# Mutational analysis of an antibody Fv against an Actinomycetes (2Fe-2S)-binding protein

The target was a (2Fe-2S)-binding protein from Actinomycetes.

Target sequence (residues cited without a prefix): MAHVLRQVTEDLILIAMGGRRVLAQADCPHRGGRLLFSHVNERTLRISCPLHLSSFDIVDGKVASGPACDPLRIHAVLPEEGELP

Starting Fv (heavy chain H: and light chain L:, each numbered sequentially): VH: EVQLQESGPSLVKPSQTLSLTCSVTGDSVSSGSSSWIRKFPGNKLEYMGYIASSGRTKYHPSLKSRISITRDTSKNQYYLQLNSVTTEDTATYYCARELMIYWGQGTSVTVSS VL: DIVLTQSPATLSVTPGDSVSLSCRASQSIKIALHWYQQKSHESPRLLIKYQMILESGIPSRFSGSGSGTDFTLSINSVETEDFGMYFCQQARSNPYTFGGGTKLEIK

Folding the sequences together gives this model.
Amino acid sequence: MAHVLRQVTEDLILIAMGGRRVLAQADCPHRGGRLLFSHVNERTLRISCPLHLSSFDIVDGKVASGPACDPLRIHAVLPEEGELP
Amino acid sequence: EVQLQESGPSLVKPSQTLSLTCSVTGDSVSSGSSSWIRKFPGNKLEYMGYIASSGRTKYHPSLKSRISITRDTSKNQYYLQLNSVTTEDTATYYCARELMIYWGQGTSVTVSS
Amino acid sequence: DIVLTQSPATLSVTPGDSVSLSCRASQSIKIALHWYQQKSHESPRLLIKYQMILESGIPSRFSGSGSGTDFTLSINSVETEDFGMYFCQQARSNPYTFGGGTKLEIK
């Protein structure tokens, strides 16, 4: 499956994969790694920060693994169809 | 739970510098973008600028020469400094965060001799 | 600067009416359009973000539609607490700009 990571604003990233589209904080809550350059797992719907490998579920932002203690902040859930920002 | 409160003078003389503080509770100032907006008499809103989580700033072009937005993460506050004010800067000033989801109550500032 | 033109300037209605407020952008802003309500002596309150997403805690009678340059805020069955000012705001490009507002008032 294809995925999309797109920097929408300096602090906001679009994550689209597995039929889900979310707008989330652009920097990892652990130490600010830029999530635009993350590894993604489309099967598990997880995004992994490149700096210290914290990973997050994109549906609810919960920490899946790694050193992060705070969840990834999800600012919006976009419809599965329609124009992307 | 996230709360913002503006503080600062309500009266400033022309040519002086307007300095305002936004105190943030319930979130860290460094975890997202922090903005200043003002509302002029007559209900016109103006987005003045922001400081991003990275510390990078972006300002309205008409204000660029006299505006500064800064923050102090240890106090969990961010600030507006507007130099060389005139009566045209009379407005209600709001701080806002998280893509303007959270707003302060606003503080009225009059520029008058 | 991207100019947002809101119409009408004033909309007089009776509680229970359904209404639509217009916001037109001078160039495409895709879906980067937010709607705010501001009542007298209060701060603006975010209603709709990214033209269609209802902010948490906002009644479902509010909805947003449109894209590109033409946007609509709809209120299904206006309630007495809905009277006040409504502003659209674009977040596509700096400087972010607001529309001039629509006043929703009781007929």

All structures and binding effects were predicted rather than measured, so experiments might show something different.

## Round 1

For binding to the target, H:Tyr50→Lys + L:Lys49→Arg was predicted to be inconsequential. H:Tyr50 had only grazed Glu10, whereas the lysine formed salt bridges with both Glu10 and Asp11. L:Arg49 retained the hydrogen bond to the His75 backbone. The new charge pairs brought no evident net benefit, and the starting design remained the parent.

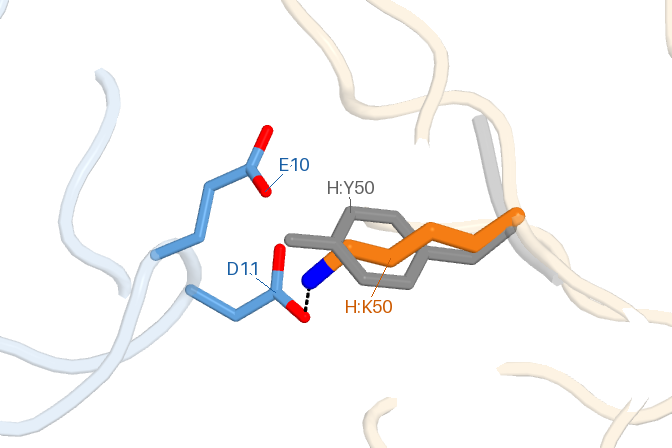
H:Tyr50→Lys beside Glu10 and Asp11, with the old side chain in gray, the new one in orange and target residues in blue. Only one of the repeated predictions is pictured each time, with dashes for its possible hydrogen bonds; only those that persist from model to model count as bonds in the text.

## Round 2

Carrying H:Ala52→Arg + H:Ile101→Met, the binder formed a modelled interaction stronger than that of the parent. H:Ala52 had rested against Glu10, while the longer, positively charged arginine bridged Asp11 and Asp27, and the pose shifted. Neither residue at H:101 made a steady contact. Charge pairing in CDR-H2 was therefore the likelier cause, although it was not tested alone. Both mutations were carried forward.

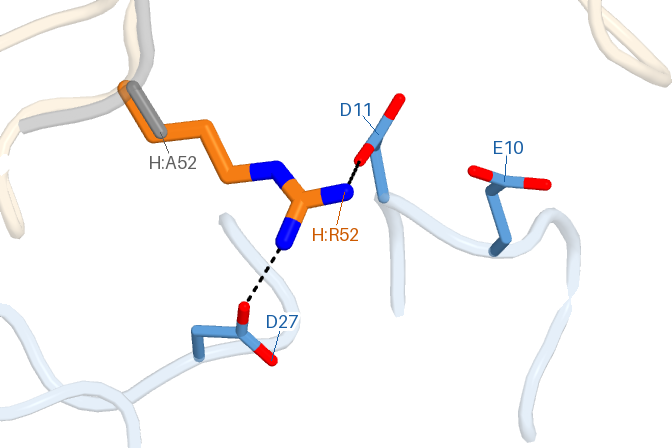
H:Ala52→Arg with target residues Glu10, Asp11 and Asp27.

## Round 3

In the model, H:Ser30→Arg + H:Gly32→Tyr appeared to leave the binder far better at binding the target. Where glycine had scarcely reached Arg73, H:Tyr32 packed against Gln25, Asp70 and Arg73 and hydrogen-bonded to Arg73 and the Pro71 backbone. H:Ser30 had brushed Asp70, and its replacement lay near the like-charged Arg31.

The pose shifted again, with H:Ser31 trading its bond to Arg73 for bonds to Gln25 and Pro29. The gain may have come from this reseating of CDR-H1 as much as from either side chain. The variant became the parent.

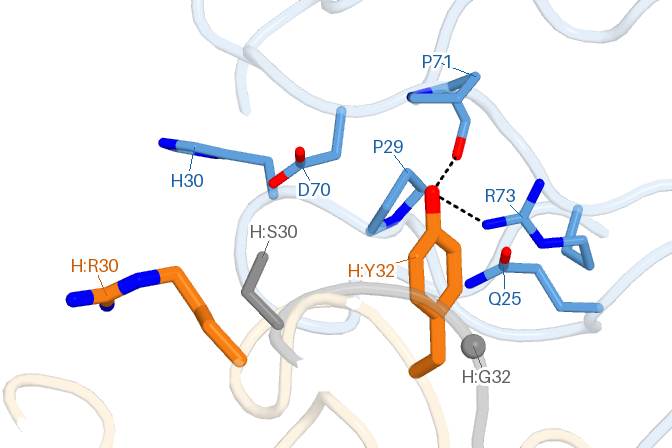
H:Ser30→Arg + H:Gly32→Tyr among target residues Gln25, Pro29, His30, Asp70, Pro71 and Arg73.

## Round 4

The L:Tyr50→Thr + L:Tyr96→His variant was expected to bind far less tightly than the parent. L:Tyr50 had covered a nonpolar patch of Leu12, Leu23, Ala76 and Pro85, but the small threonine met only Val8. L:His96 hydrogen-bonded to Glu10 in place of Asp11, and H:Tyr50 also lost its hold on Asp11. Either disruption could have contributed, and the pair was discarded.

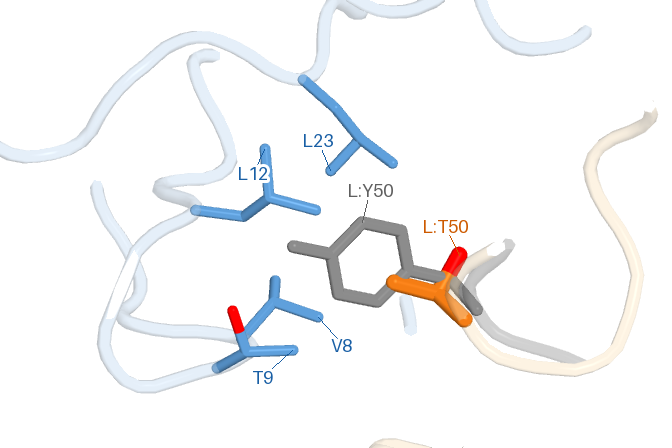
L:Tyr50→Thr with target residues Val8, Thr9, Leu12 and Leu23.

## Round 5

In the presence of H:Ser31→Asp + H:Tyr50→Met, predicted binding was greatly diminished. H:Ser31 had hydrogen-bonded to Gln25, Pro29 and Asp70. Aspartate lost these bonds and placed a negative charge against Asp70, probably causing repulsion. Methionine, lacking a hydroxyl, did not reproduce the tyrosine's bonds to Glu10 and Asp11. New salt bridges in the shifted pose evidently did not compensate, and the parent was kept.

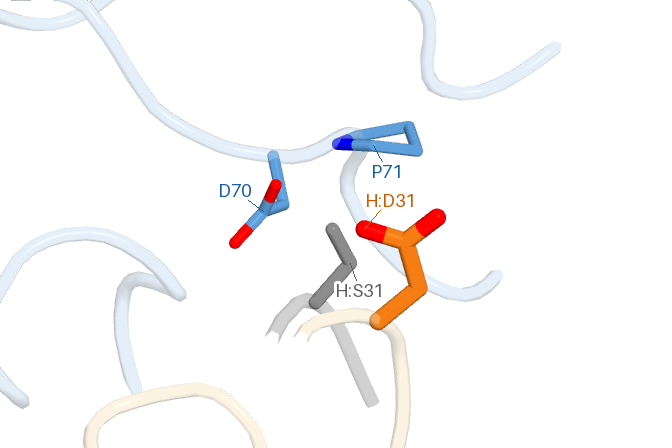
H:Ser31→Asp next to target residues Asp70 and Pro71.

## Round 6

For binding to the target, H:Arg52→Lys + L:Tyr50→Val was computed to be harmful. Arginine had paired with Asp11 and Asp27, whereas lysine paired only with Glu10 and sat near Arg34. This suggested that the broad guanidinium group mattered beyond its charge. However, L:Val50 also reduced the tyrosine's packing to Leu23 alone, so the cause remained ambiguous. Neither mutation was retained.

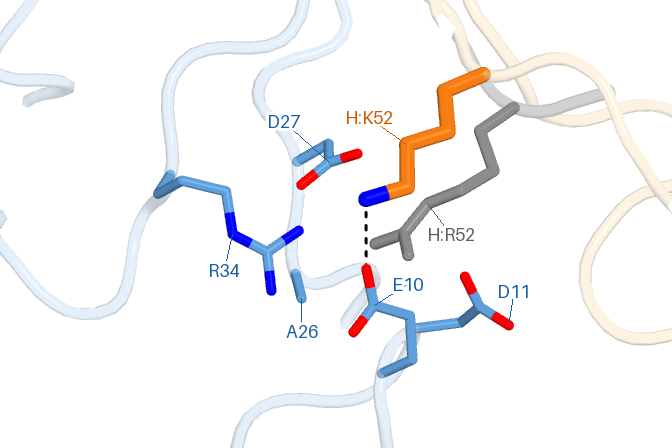
H:Arg52→Lys with target residues Glu10, Asp11, Asp27 and Arg34.

## Round 7

Carrying H:Ser28→Ile + L:Tyr96→Asn, the binder formed a predicted interaction much weaker than that of the parent. H:Ser28 had only skimmed Asp70, and isoleucine found no steady partner. The short L:Asn96 lost the tyrosine's hydrogen bond to Asp11. The pose also moved, pulling CDR-H1 off Gln25 and Pro29, so the damage appeared to extend beyond the mutated sites. The parent was unchanged.

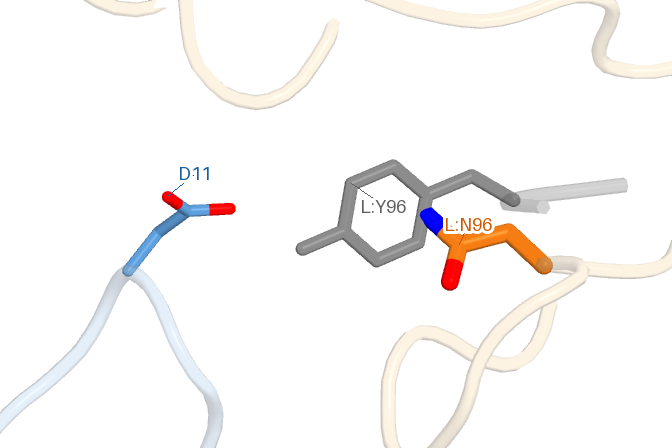
L:Tyr96→Asn near target residue Asp11.

## Round 8

In the model, H:Ser53→Ala + L:Tyr96→Phe appeared to leave the binder no better or worse at binding. Each mutation removed a hydroxyl and a hydrogen bond, to the Cys28 backbone and to Asp11 respectively. Since histidine and asparagine at L:96 had accompanied large losses, the six-membered ring may have mattered more than the bond. The pair was not adopted.

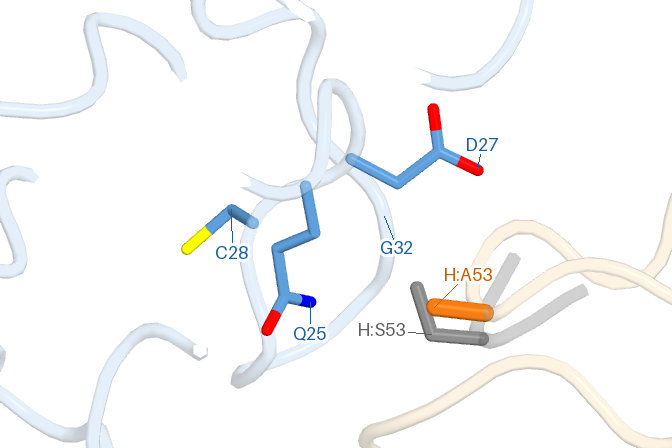
H:Ser53→Ala with target residues Gln25, Asp27, Cys28 and Gly32.

## Round 9

The H:Lys58→Arg + L:Ala32→Leu variant was expected to bind more tightly than the parent. H:Arg58 preserved the lysine's packing and salt bridge with Glu10. L:Leu32 kept the alanine's contact with Pro85 and also reached Val8, plausibly burying more nonpolar surface. Elsewhere, H:Arg52 gained a salt bridge to Glu10 and L:Tyr50 engaged His75. The two contributions were not separated, and both mutations entered the parent.

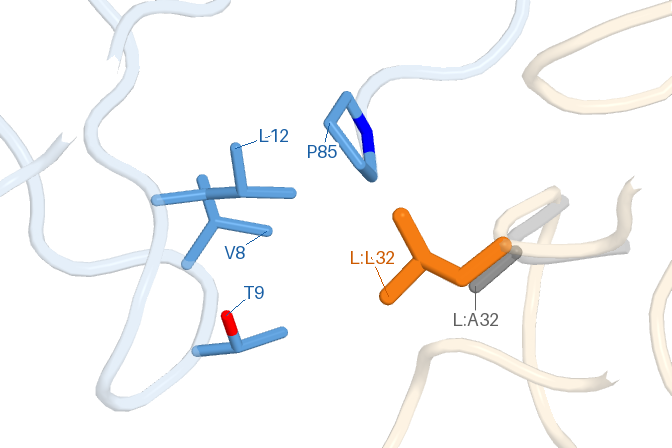
L:Ala32→Leu among target residues Val8, Thr9, Leu12 and Pro85.

## Round 10

In the presence of H:Tyr102→Glu + L:Tyr50→Thr, modelled binding appeared unaffected. H:Glu102 formed a salt bridge with Arg73 from a previously idle position, while H:Glu98 lost its own. L:Thr50 touched Ala76 but gave up Leu12, Leu23 and His75. Either the effects cancelled or L:Tyr50 was more dispensable than round 4 had suggested. The parent was retained.

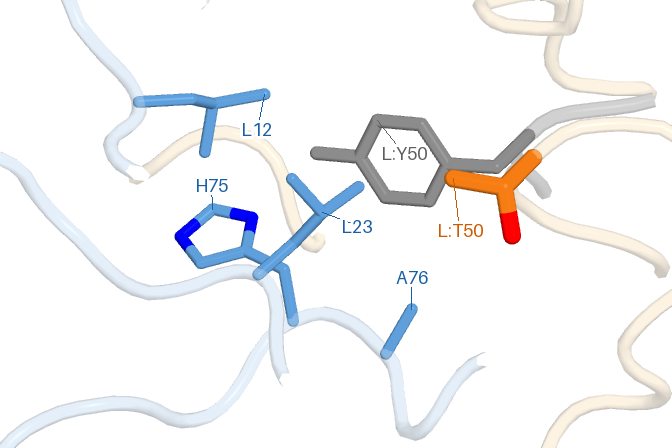
L:Tyr50→Thr with target residues Leu12, Leu23, His75 and Ala76.

## Round 11

For binding to the target, L:Lys30→Arg + L:Ile31→Leu was predicted to make little difference. L:Arg30 added a hydrogen bond to the Val8 backbone but, like lysine, held a positive charge near Arg6. L:Leu31 lay against Glu83 and Pro85 just as isoleucine had. These conservative mutations largely preserved the local chemistry and were not carried forward.

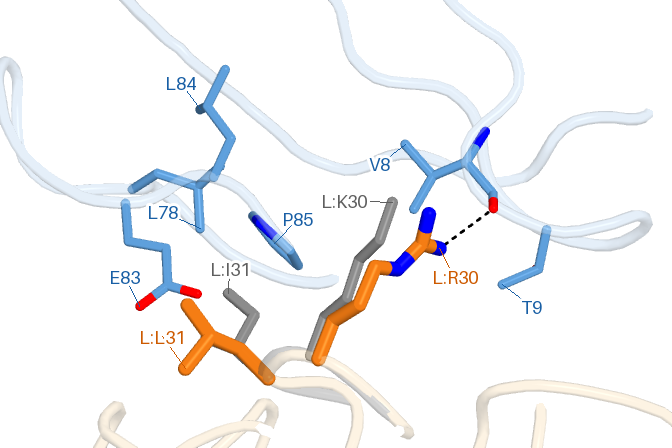
L:Lys30→Arg + L:Ile31→Leu near target residues Val8, Leu78, Glu83 and Pro85.

## Round 12

Carrying H:Ser31→Asn + H:Tyr50→Pro, the binder formed a computed interaction weaker than that of the parent. Asparagine kept the serine's contacts except the bond to the Pro29 backbone. Proline lost contact with Asp11, and nearby H:Arg52 and H:Ser53 lost their links to Asp27 and Gly32, respectively. Its constrained backbone may have distorted CDR-H2. The variant was set aside.

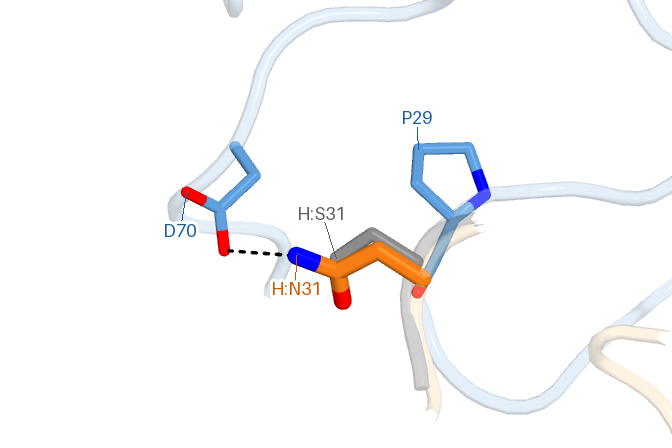
H:Ser31→Asn beside target residues Pro29 and Asp70.

## Round 13

In the model, H:Ser33→Leu + H:Glu98→Ser appeared to leave binding about where it was. Leucine packed against Asp11, which serine had hardly reached. H:Ser98 replaced the salt bridge to Arg73 with a hydrogen bond, while H:Asp27 took up charge pairing with that arginine, perhaps cushioning the loss. The parent stayed in place.

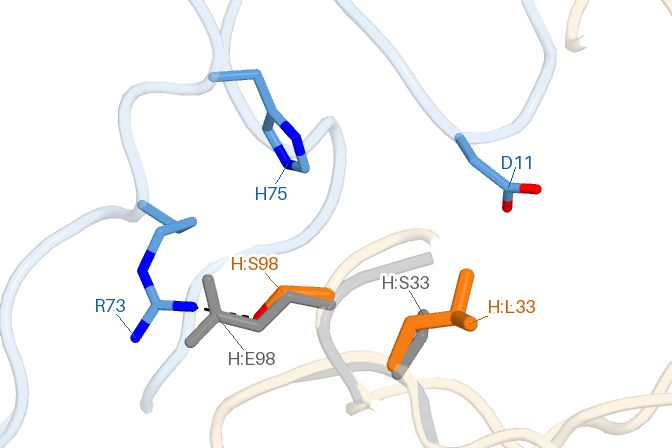
H:Ser33→Leu + H:Glu98→Ser with target residues Asp11, Arg73 and His75.

## Round 14

The H:Ser28→Thr + H:Tyr32→Gly variant was expected to bind about as well as the parent. Restoring glycine removed the packing against Gln25 and Arg73 and the bond to Pro71. H:Thr28 hydrogen-bonded to Asp70, as the serine's backbone had, and added packing there, while H:Asp27 paired with Arg73. The tyrosine acquired in round 3 thus seemed replaceable in this setting, but the parent was kept.

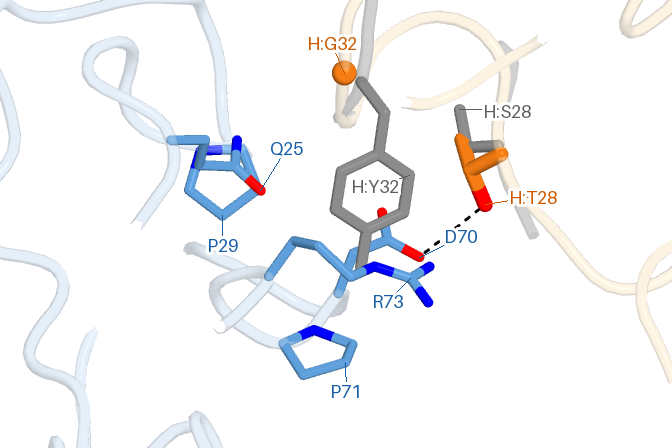
H:Ser28→Thr + H:Tyr32→Gly among target residues Gln25, Pro29, Asp70, Pro71 and Arg73.

## Round 15

In the presence of H:Ser53→Asp + H:Tyr102→Trp, predicted binding was diminished. H:Ser53 had hydrogen-bonded to the backbones of Cys28 and Gly32. Aspartate instead paired with Arg73, and H:Ser31 lost its bonds to Gln25 and Pro29. A carboxylate may have been ill suited to the target loop bearing Asp27. Tryptophan, like the tyrosine before it, made no lasting contact. Both mutations were dropped.

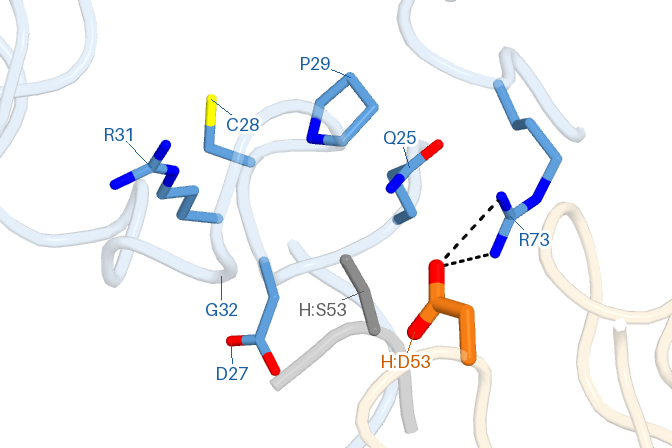
H:Ser53→Asp with target residues Gln25, Asp27, Cys28, Gly32 and Arg73.

## Round 16

For binding to the target, H:Ser53→Gly + L:Tyr50→Glu was modelled as harmful. Glycine lost the serine's bonds to Cys28 and Gly32. L:Glu50 retained Leu23 and the His75 hydrogen bond but no longer met Leu12 or Ala76. Because alanine and threonine had been tolerated at these respective positions, added loop flexibility or a charge on the nonpolar patch offered plausible explanations. The parent was unchanged.

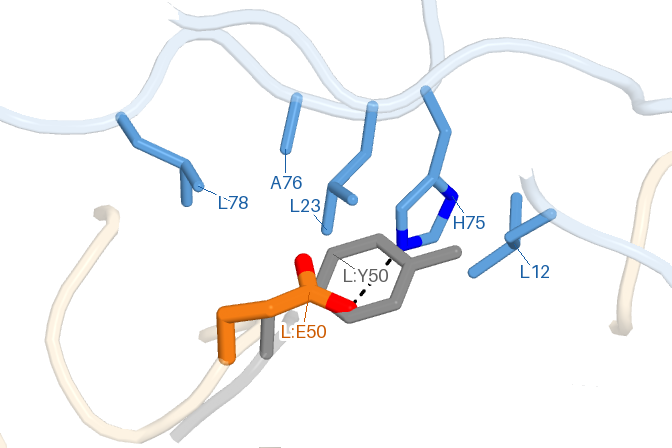
L:Tyr50→Glu near target residues Leu12, Leu23, His75, Ala76 and Leu78.

## Round 17

Carrying H:Tyr32→Asn + H:Glu98→Gln, the binder formed a predicted interaction that roughly matched that of the parent. Asparagine exchanged the tyrosine's packing and Pro71 bond for a hydrogen bond to Gln25. Glutamine stayed against Arg73, with a hydrogen bond replacing the salt bridge. As in rounds 13 and 14, neither the charge nor the ring appeared essential. The pair was not adopted.

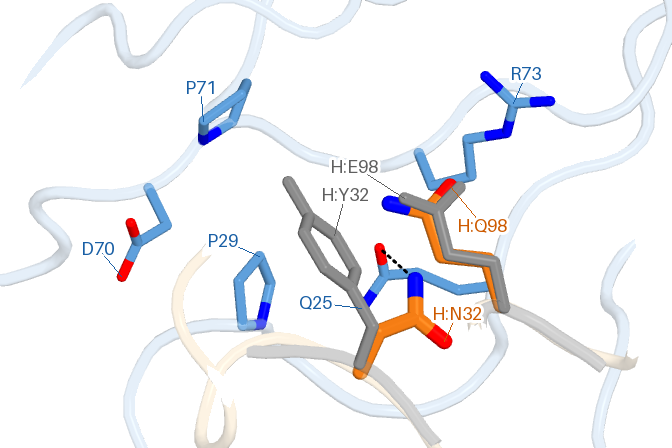
H:Tyr32→Asn + H:Glu98→Gln with target residues Gln25, Pro29, Asp70, Pro71 and Arg73.

## Round 18

In the model, H:Tyr102→Glu + L:Lys30→Trp appeared to leave the binder neither better nor worse at binding. Tryptophan removed the positive charge near Arg6 and extended the packing from Pro85 to Val8, Leu23 and Leu78. However, L:Ile31 lost Pro85 and L:Leu32 lost Val8. H:Glu102 again took over the Arg73 salt bridge from H:Glu98. Contacts seemed mostly to have been redistributed, and the parent was retained.

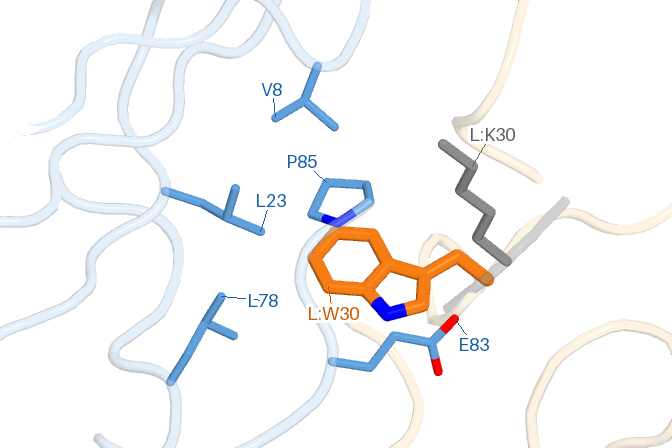
L:Lys30→Trp among target residues Val8, Leu23, Leu78, Glu83 and Pro85.

## Final design and target preferences

The best design was that of round 9, which was predicted to bind far better than the starting Fv. It carried H:Ser30→Arg + H:Gly32→Tyr + H:Ala52→Arg + H:Lys58→Arg + H:Ile101→Met + L:Ala32→Leu.

Final sequence: VH: EVQLQESGPSLVKPSQTLSLTCSVTGDSVRSYSSSWIRKFPGNKLEYMGYIRSSGRTRYHPSLKSRISITRDTSKNQYYLQLNSVTTEDTATYYCARELMMYWGQGTSVTVSS VL: DIVLTQSPATLSVTPGDSVSLSCRASQSIKILLHWYQQKSHESPRLLIKYQMILESGIPSRFSGSGSGTDFTLSINSVETEDFGMYFCQQARSNPYTFGGGTKLEIK

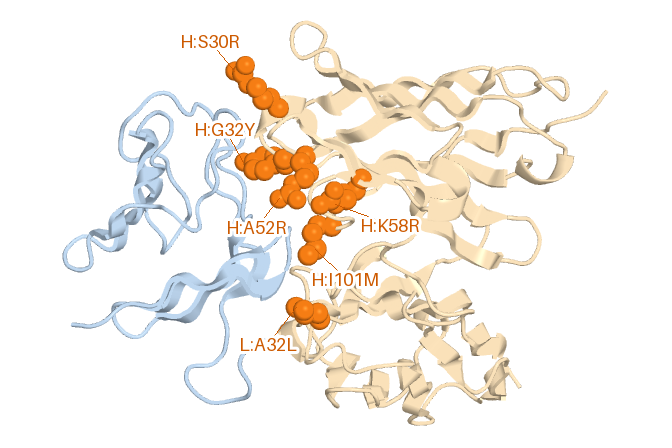
The final complex, with the target in pale blue, the binder in pale orange and side chains that differ from the start as orange spheres.

Because mutations came in pairs, preferences at single positions remained inferences. Around the acidic Glu10, Asp11 and Asp27, the predictions favored arginines at H:52 and H:58, supported by H:Tyr50 and by tyrosine or phenylalanine at L:96. They also favored small, uncharged side chains against the target's loops: serine at H:31, and serine or alanine at H:53. H:Arg30 and H:Tyr32 were favored together, although the ring could later be replaced.

On the light chain, the predictions favored nonpolar packing, with L:Leu32 against Val8 and Pro85 and L:Tyr50 over Leu12 and Leu23, though threonine at L:50 was tolerated in one pairing. Arg73 accepted either acidic or neutral polar partners at H:98. The changes to avoid, each seen in a pair with weaker predicted binding, were chiefly acidic residues at H:31, H:53 or L:50, methionine or proline at H:50, lysine at H:52, glycine at H:53, and smaller polar residues at L:96.